# A nanobody against a RelE/ParE family toxin

A loop tyrosine, flanked by helical residues, marks this site on a type II toxin-antitoxin system RelE/ParE family toxin from Ruminococcus flavefaciens. The binder is a 122-residue nanobody (VHH). Every structure and binding outcome here is a prediction, with no experimental measurement behind it.

Target sequence: MDIIYRSKNVEKQCRDLKKAQKDFASFGEKIIAKINLIESMNSFSDIMNYSPFHCHKLSGKLKDYWSIYVNGRKCSLRMIIAPVDDNGQIVASDYDFANTCKLLNIVLIEEVSNHYE

Starting nanobody: QVQLVETGGGLVQAGGSLRLSCAASGNLADFDAVGWYRQAPGKQRELVAAISSDDDLFYADSVQGRFTISRDNAKNAVYLQMNSLTPEDTAVYFCNALSDDDSLSPANGLYWGQGTQVTVSS

Numbering is sequential along each chain, not by an antibody scheme. The tyrosine is target Tyr50, which meets the nanobody's CDR2. The framework covers target Leu37 to Asn42, while CDR3 reaches the helix around Lys30 and Lys34 and the loop at Asn71 and Gly72. Each variant is built on, and compared with, the best design so far, called the template.

## CDR3 along the target helix

N108S shortens a binder asparagine that only grazes target Ala33. In the modelled complex, this is an affinity-enhancing change. Ser108 has no steady partner, and binder Leu47 and Leu110 lose contact with target Leu37 and Ala33 respectively, so the contacts do not explain the gain. The variant becomes the template.

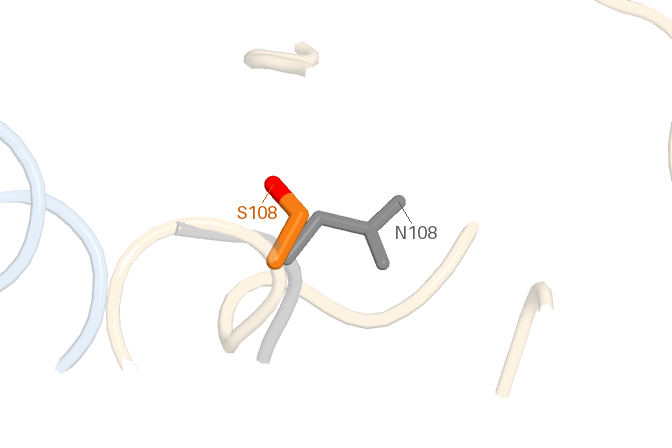
N108S, with the old side chain gray and the new one orange; target residues, blue in close-ups, are too distant to appear here. Throughout, dashed lines are the polar contacts of just the one model drawn; the text follows the consensus of the predictions, so the two can differ.

A107P/L110F changes binder Ala107, which has no steady partner, and Leu110, which rests against target Glu29 and Ile32. The prediction reads as a large loss in affinity. Pro107 makes no lasting contact, Phe110 lies against target Ala33 and Leu37, and binder Asp100 gains bonds to Lys34 and Gly72. Binder Ala50 leaves target Tyr50, but nothing clearly accounts for so large a loss. The template stays.

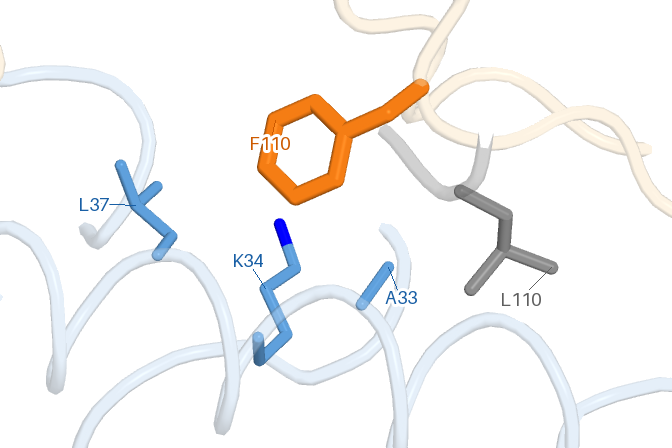
L110F beside target Ala33, Lys34 and Leu37, with the old binder laid onto the new pose.

## CDR2 and CDR1

S52R puts a long, positive side chain in place of a binder serine that brushes target Ser51 and Pro52. Adding it should make binding far weaker. The model finds no reliable pose, perhaps because arginine is too large for this spot, and the mutation is dropped.

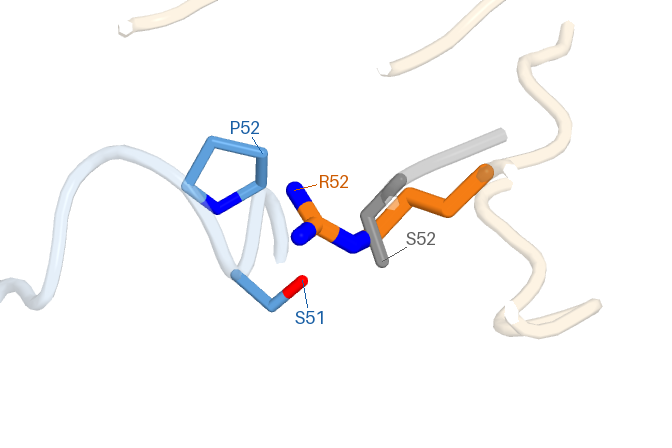
S52R with target Ser51 and Pro52.

V34M lengthens a CDR1 valine that has no steady contact with the target. The computed result is far weaker binding, and the template keeps valine. No dependable complex emerges. This position usually faces the nanobody's core, so methionine may disturb the support for the loops.

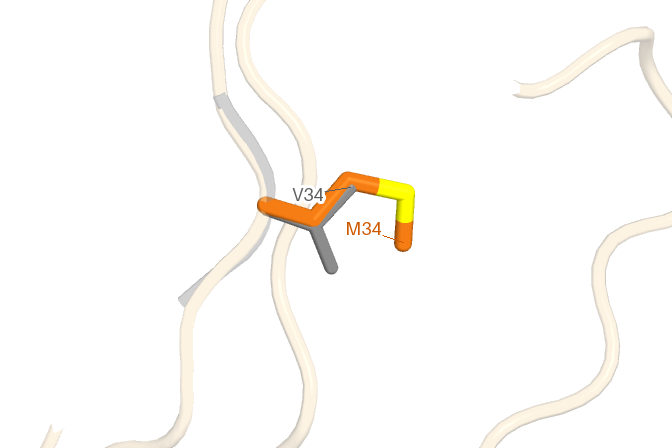
V34M laid onto the earlier design's pose, with no target residue near enough to draw.

D56N/A107P neutralizes binder Asp56, which touches and hydrogen-bonds to target Ser51, and puts proline at the unengaged Ala107. With both introduced, the nanobody is predicted to become a far weaker binder. Its placement is uncertain. Asparagine may accept the serine's hydrogen bond less well, but the two effects cannot be separated, and the pair is discarded.

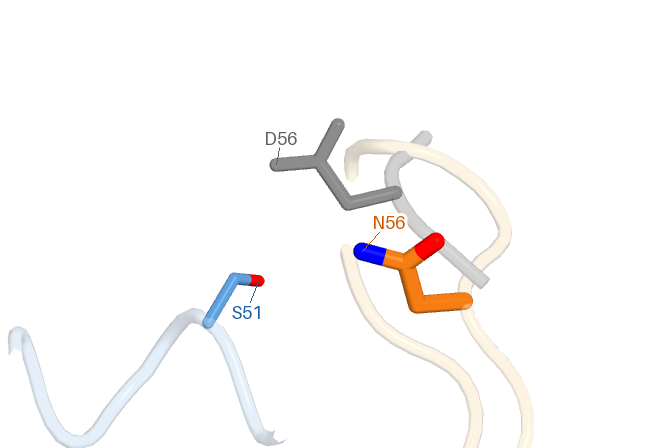
D56N with target Ser51.

## The target's Tyr50 and Asn71 loops

F58N/D100Y replaces binder Phe58, which lies against target Asp46, Asn49 and Tyr50, and binder Asp100, which touches Asn71 and Gly72 and hydrogen-bonds to Asn71 through its backbone. Predicted binding goes down sharply. The pose is unresolved, either mutation could be responsible, and neither is kept.

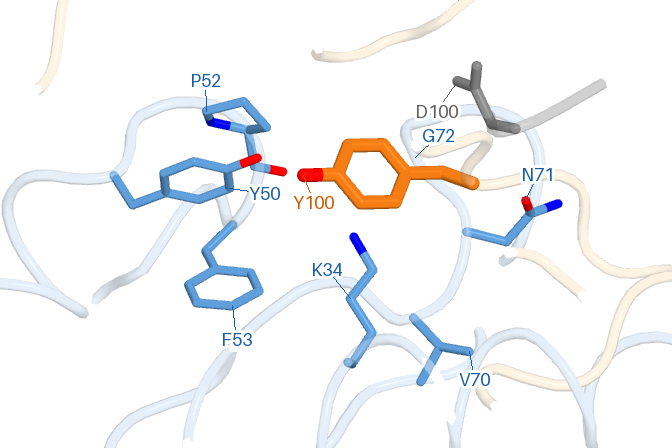
D100Y laid onto the earlier design's pose, near target residues including Lys34, Tyr50, Asn71 and Gly72.

D100Y alone changes the same aspartate beside target Asn71 and Gly72, leaving binder Phe58 intact. In the model it is a strongly affinity-reducing change, and the template stands. Again no trustworthy pose forms, so this mutation suffices without F58N. The bulky ring, the lost negative charge or both may be the cause.

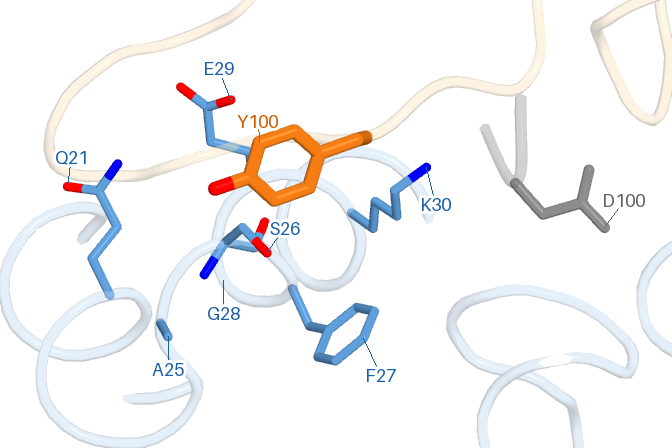
D100Y laid onto the earlier design's pose, with target Gln21 and Ala25 through Lys30.

F58Y/D100F adds a hydroxyl to the binder ring beside target Tyr50 and substitutes phenylalanine for the aspartate at the Asn71 loop. The likely result is a large loss in predicted affinity. The nanobody has no settled position, which fits poor tolerance of a large ring at 100, although F58Y may contribute. Both are set aside.

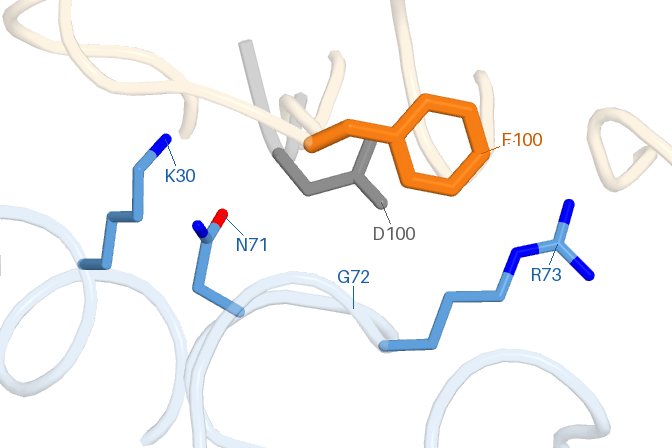
D100F with target Lys30, Asn71, Gly72 and Arg73.

## The CDRs around target Lys34 and Leu37

L98E/A107P places an acid at binder Leu98, which touches target Lys34, Leu37 and Tyr50, and a proline at the still unengaged Ala107. Adding the pair should make modelled binding tighter. Glu98 forms a salt bridge with Lys34 and a hydrogen bond to Tyr50, while Pro107 meets target Glu29. Some framework contacts with target Ser40 and Met41 disappear, and binder Asp61 nears the like-charged target Asp46. A carboxylate plausibly suits the lysine and tyrosine better than leucine does, and proline may stiffen CDR3, but neither earns sole credit. Both enter the template.

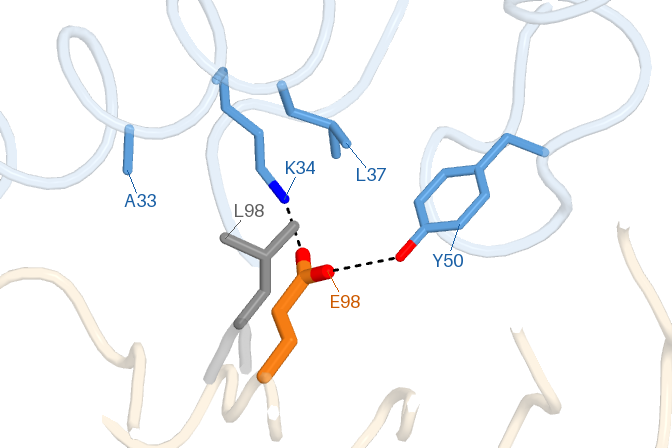
L98E with target Ala33, Lys34, Leu37 and Tyr50.

S108F/G109K enlarges binder Ser108, which skims target Glu29, Lys30 and Ala33, and Gly109, which skims Lys30. The calculation gives weaker binding. Phe108 reaches target Ala33 and Leu37, and Lys109 reaches Asn36, but these contacts may come at the cost of a turn that prefers small residues. The template is unchanged.

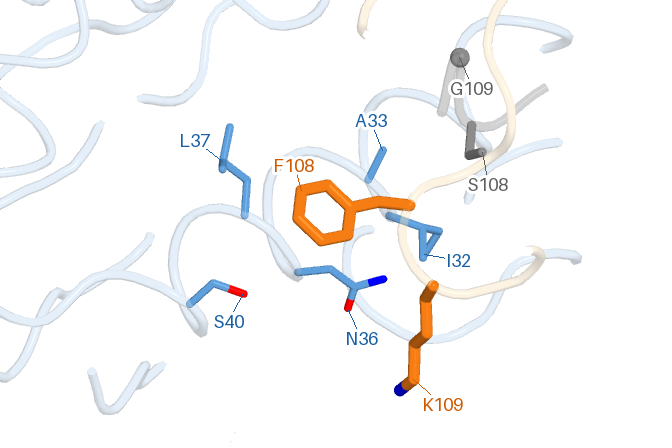
S108F/G109K with target Ile32, Ala33, Asn36, Leu37 and Ser40, the old binder laid onto the new pose.

F58H/S99Y alters binder Phe58, still against target Asp46, Asn49 and Tyr50, and Ser99, whose backbone hydrogen-bonds to target Lys30. Once they are introduced, the nanobody is expected to bind far more weakly. No convincing pose remains. A more polar ring at 58 or crowding at 99 could explain this, and neither is retained.

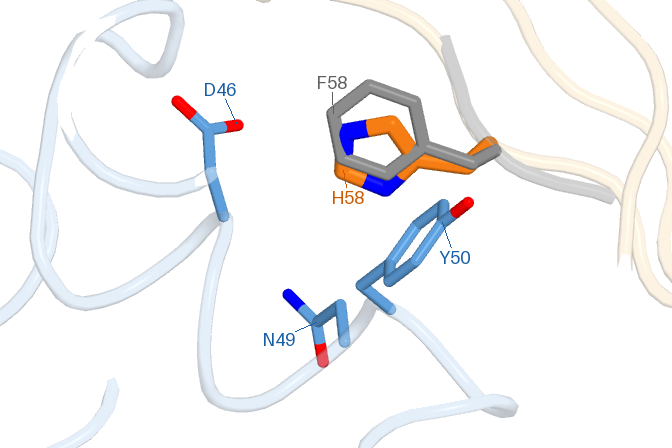
F58H with target Asp46, Asn49 and Tyr50.

A33L enlarges the binder's own Ala33, a CDR1 residue in faint contact with target Tyr50 and Pro52. Computed binding goes down, so alanine stays. Leu33 meets target Leu37 and the pose shifts: binder Tyr37 loses Leu37 and Ser40, and binder Glu46 loses its hydrogen bond to Asn42. The added bulk seems to displace the framework, at a cost that new contacts elsewhere do not repay.

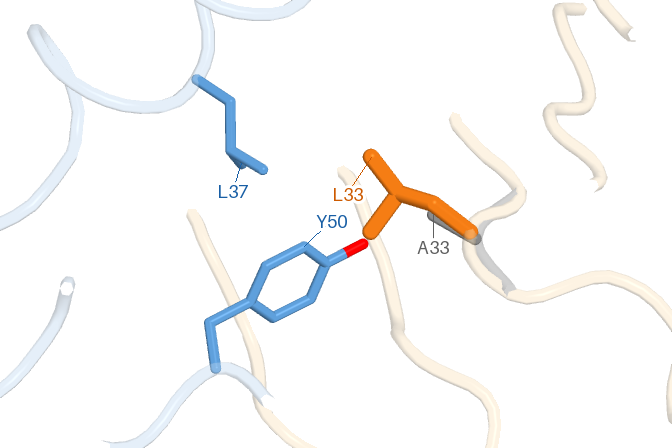
A33L with target Leu37 and Tyr50, the old binder laid onto the new pose.

## The CDR3 rim and target Pro52

S105G removes a binder side chain that has no steady target partner. In the predicted complex, the change is about affinity-neutral. Gly105 is equally unengaged, and binder Asp102 loses its hydrogen bond to target Asn71, suggesting that this bond matters little. The template keeps serine.

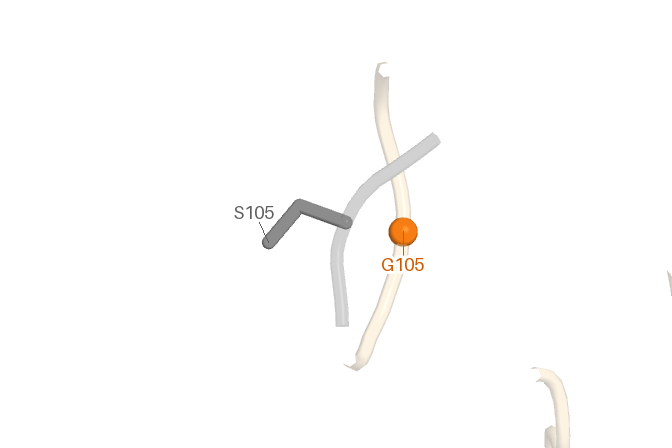
S105G, with no target residue close enough to show.

S52Y/D56H puts rings at binder Ser52, now against target Pro52, and Asp56, the hydrogen-bond partner of target Ser51. The prediction points to a large loss in affinity, and the pair is dropped. The model cannot place the nanobody reliably. Together with the earlier mutations at these positions, this suggests a preference for the original short polar residues.

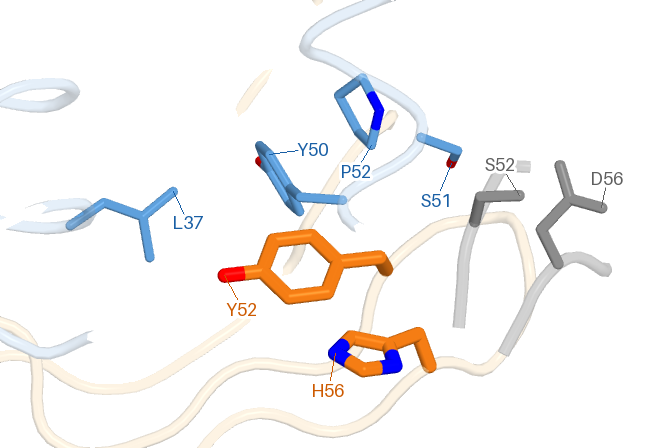
S52Y/D56H with target Leu37, Tyr50, Ser51 and Pro52.

## The helix face from Lys30 to Leu37

D32E/L110F lengthens binder Asp32, which grazes target Pro52, and puts a ring at Leu110, which now touches target Ala33. Together they should tighten predicted binding. Glu32 only brushes target Lys34 and Pro52, whereas Phe110 spans Ala33 and Leu37, and binder Ser108 gains contact with Glu29. Better hydrophobic coverage is a plausible reason, though the mutations are not separated. L110F fares badly when paired with A107P on the earlier template, so its value appears to depend on context, possibly Glu98 or Glu32. Both mutations join the template.

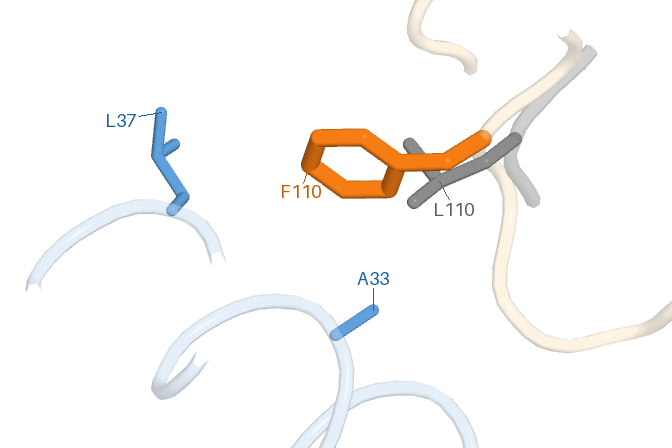
L110F with target Ala33 and Leu37.

E98D/D100H shortens binder Glu98, the partner of target Lys34 and Tyr50, and replaces Asp100, which contacts target Asn71 and Gly72. The computed outcome is weaker binding. Asp98 forms salt bridges with target Lys30 and Lys34 but loses the Tyr50 hydrogen bond. His100 keeps the Asn71 bond and adds a backbone bond to Gly72, while binder Pro107 and Ser108 leave target Glu29. Shorter reach at 98 or lost charge at 100 may outweigh the additions. Neither is adopted.

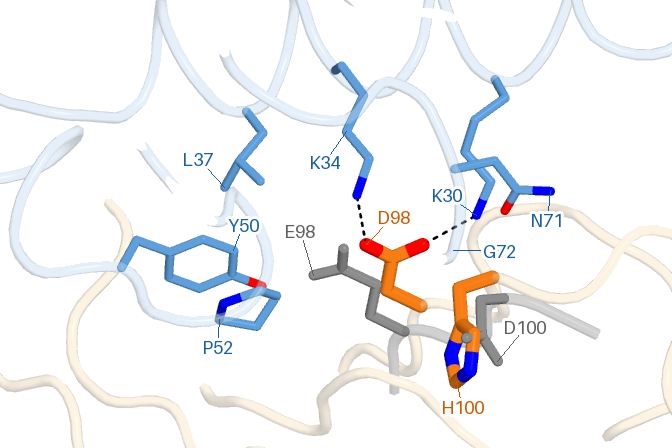
E98D/D100H with target residues including Lys30, Lys34, Tyr50, Asn71 and Gly72.

## The whole interface

The best design carries D32E/L98E/A107P/N108S/L110F. It is predicted to bind far better than the starting nanobody, with a confidently modelled interface.

Final sequence: QVQLVETGGGLVQAGGSLRLSCAASGNLADFEAVGWYRQAPGKQRELVAAISSDDDLFYADSVQGRFTISRDNAKNAVYLQMNSLTPEDTAVYFCNAESDDDSLSPPSGFYWGQGTQVTVSS

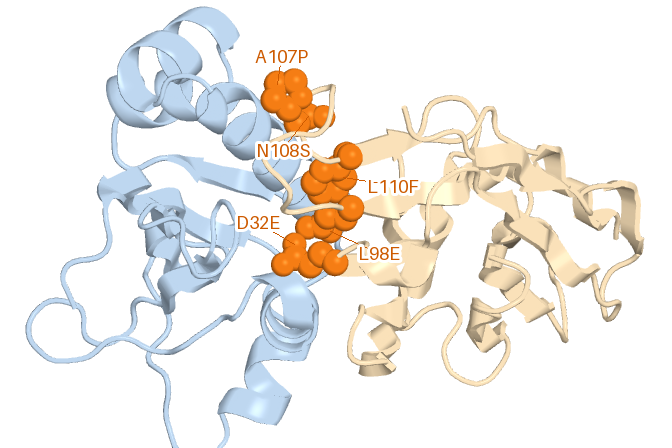
The final complex, with the target pale blue, the binder pale orange and side chains that differ from the start as orange spheres.

The predictions favor a binder that engages target Tyr50 with both a phenylalanine at 58 and a glutamate at 98, the latter also pairing with target Lys34. Along the target helix, they favor proline at 107, small residues at 108 and 109 and, alongside Glu32 and Glu98, a phenylalanine at 110 over target Ala33 and Leu37. Binder Asp56 holds target Ser51, and binder Asp100 sits at the Asn71 loop. Framework Tyr37, Gln44, Glu46 and Leu47, never mutated here, supply nonpolar contact and hydrogen bonds from target Leu37 to Asn42.

The predictions disfavor added bulk at binder positions 33, 34, 52 and 100, each shown by a single mutation. The case against changing 56, 58 or 99 rests only on paired mutations. Extra contacts alone do not ensure better predicted affinity, and a mutation is best judged together with its neighbors.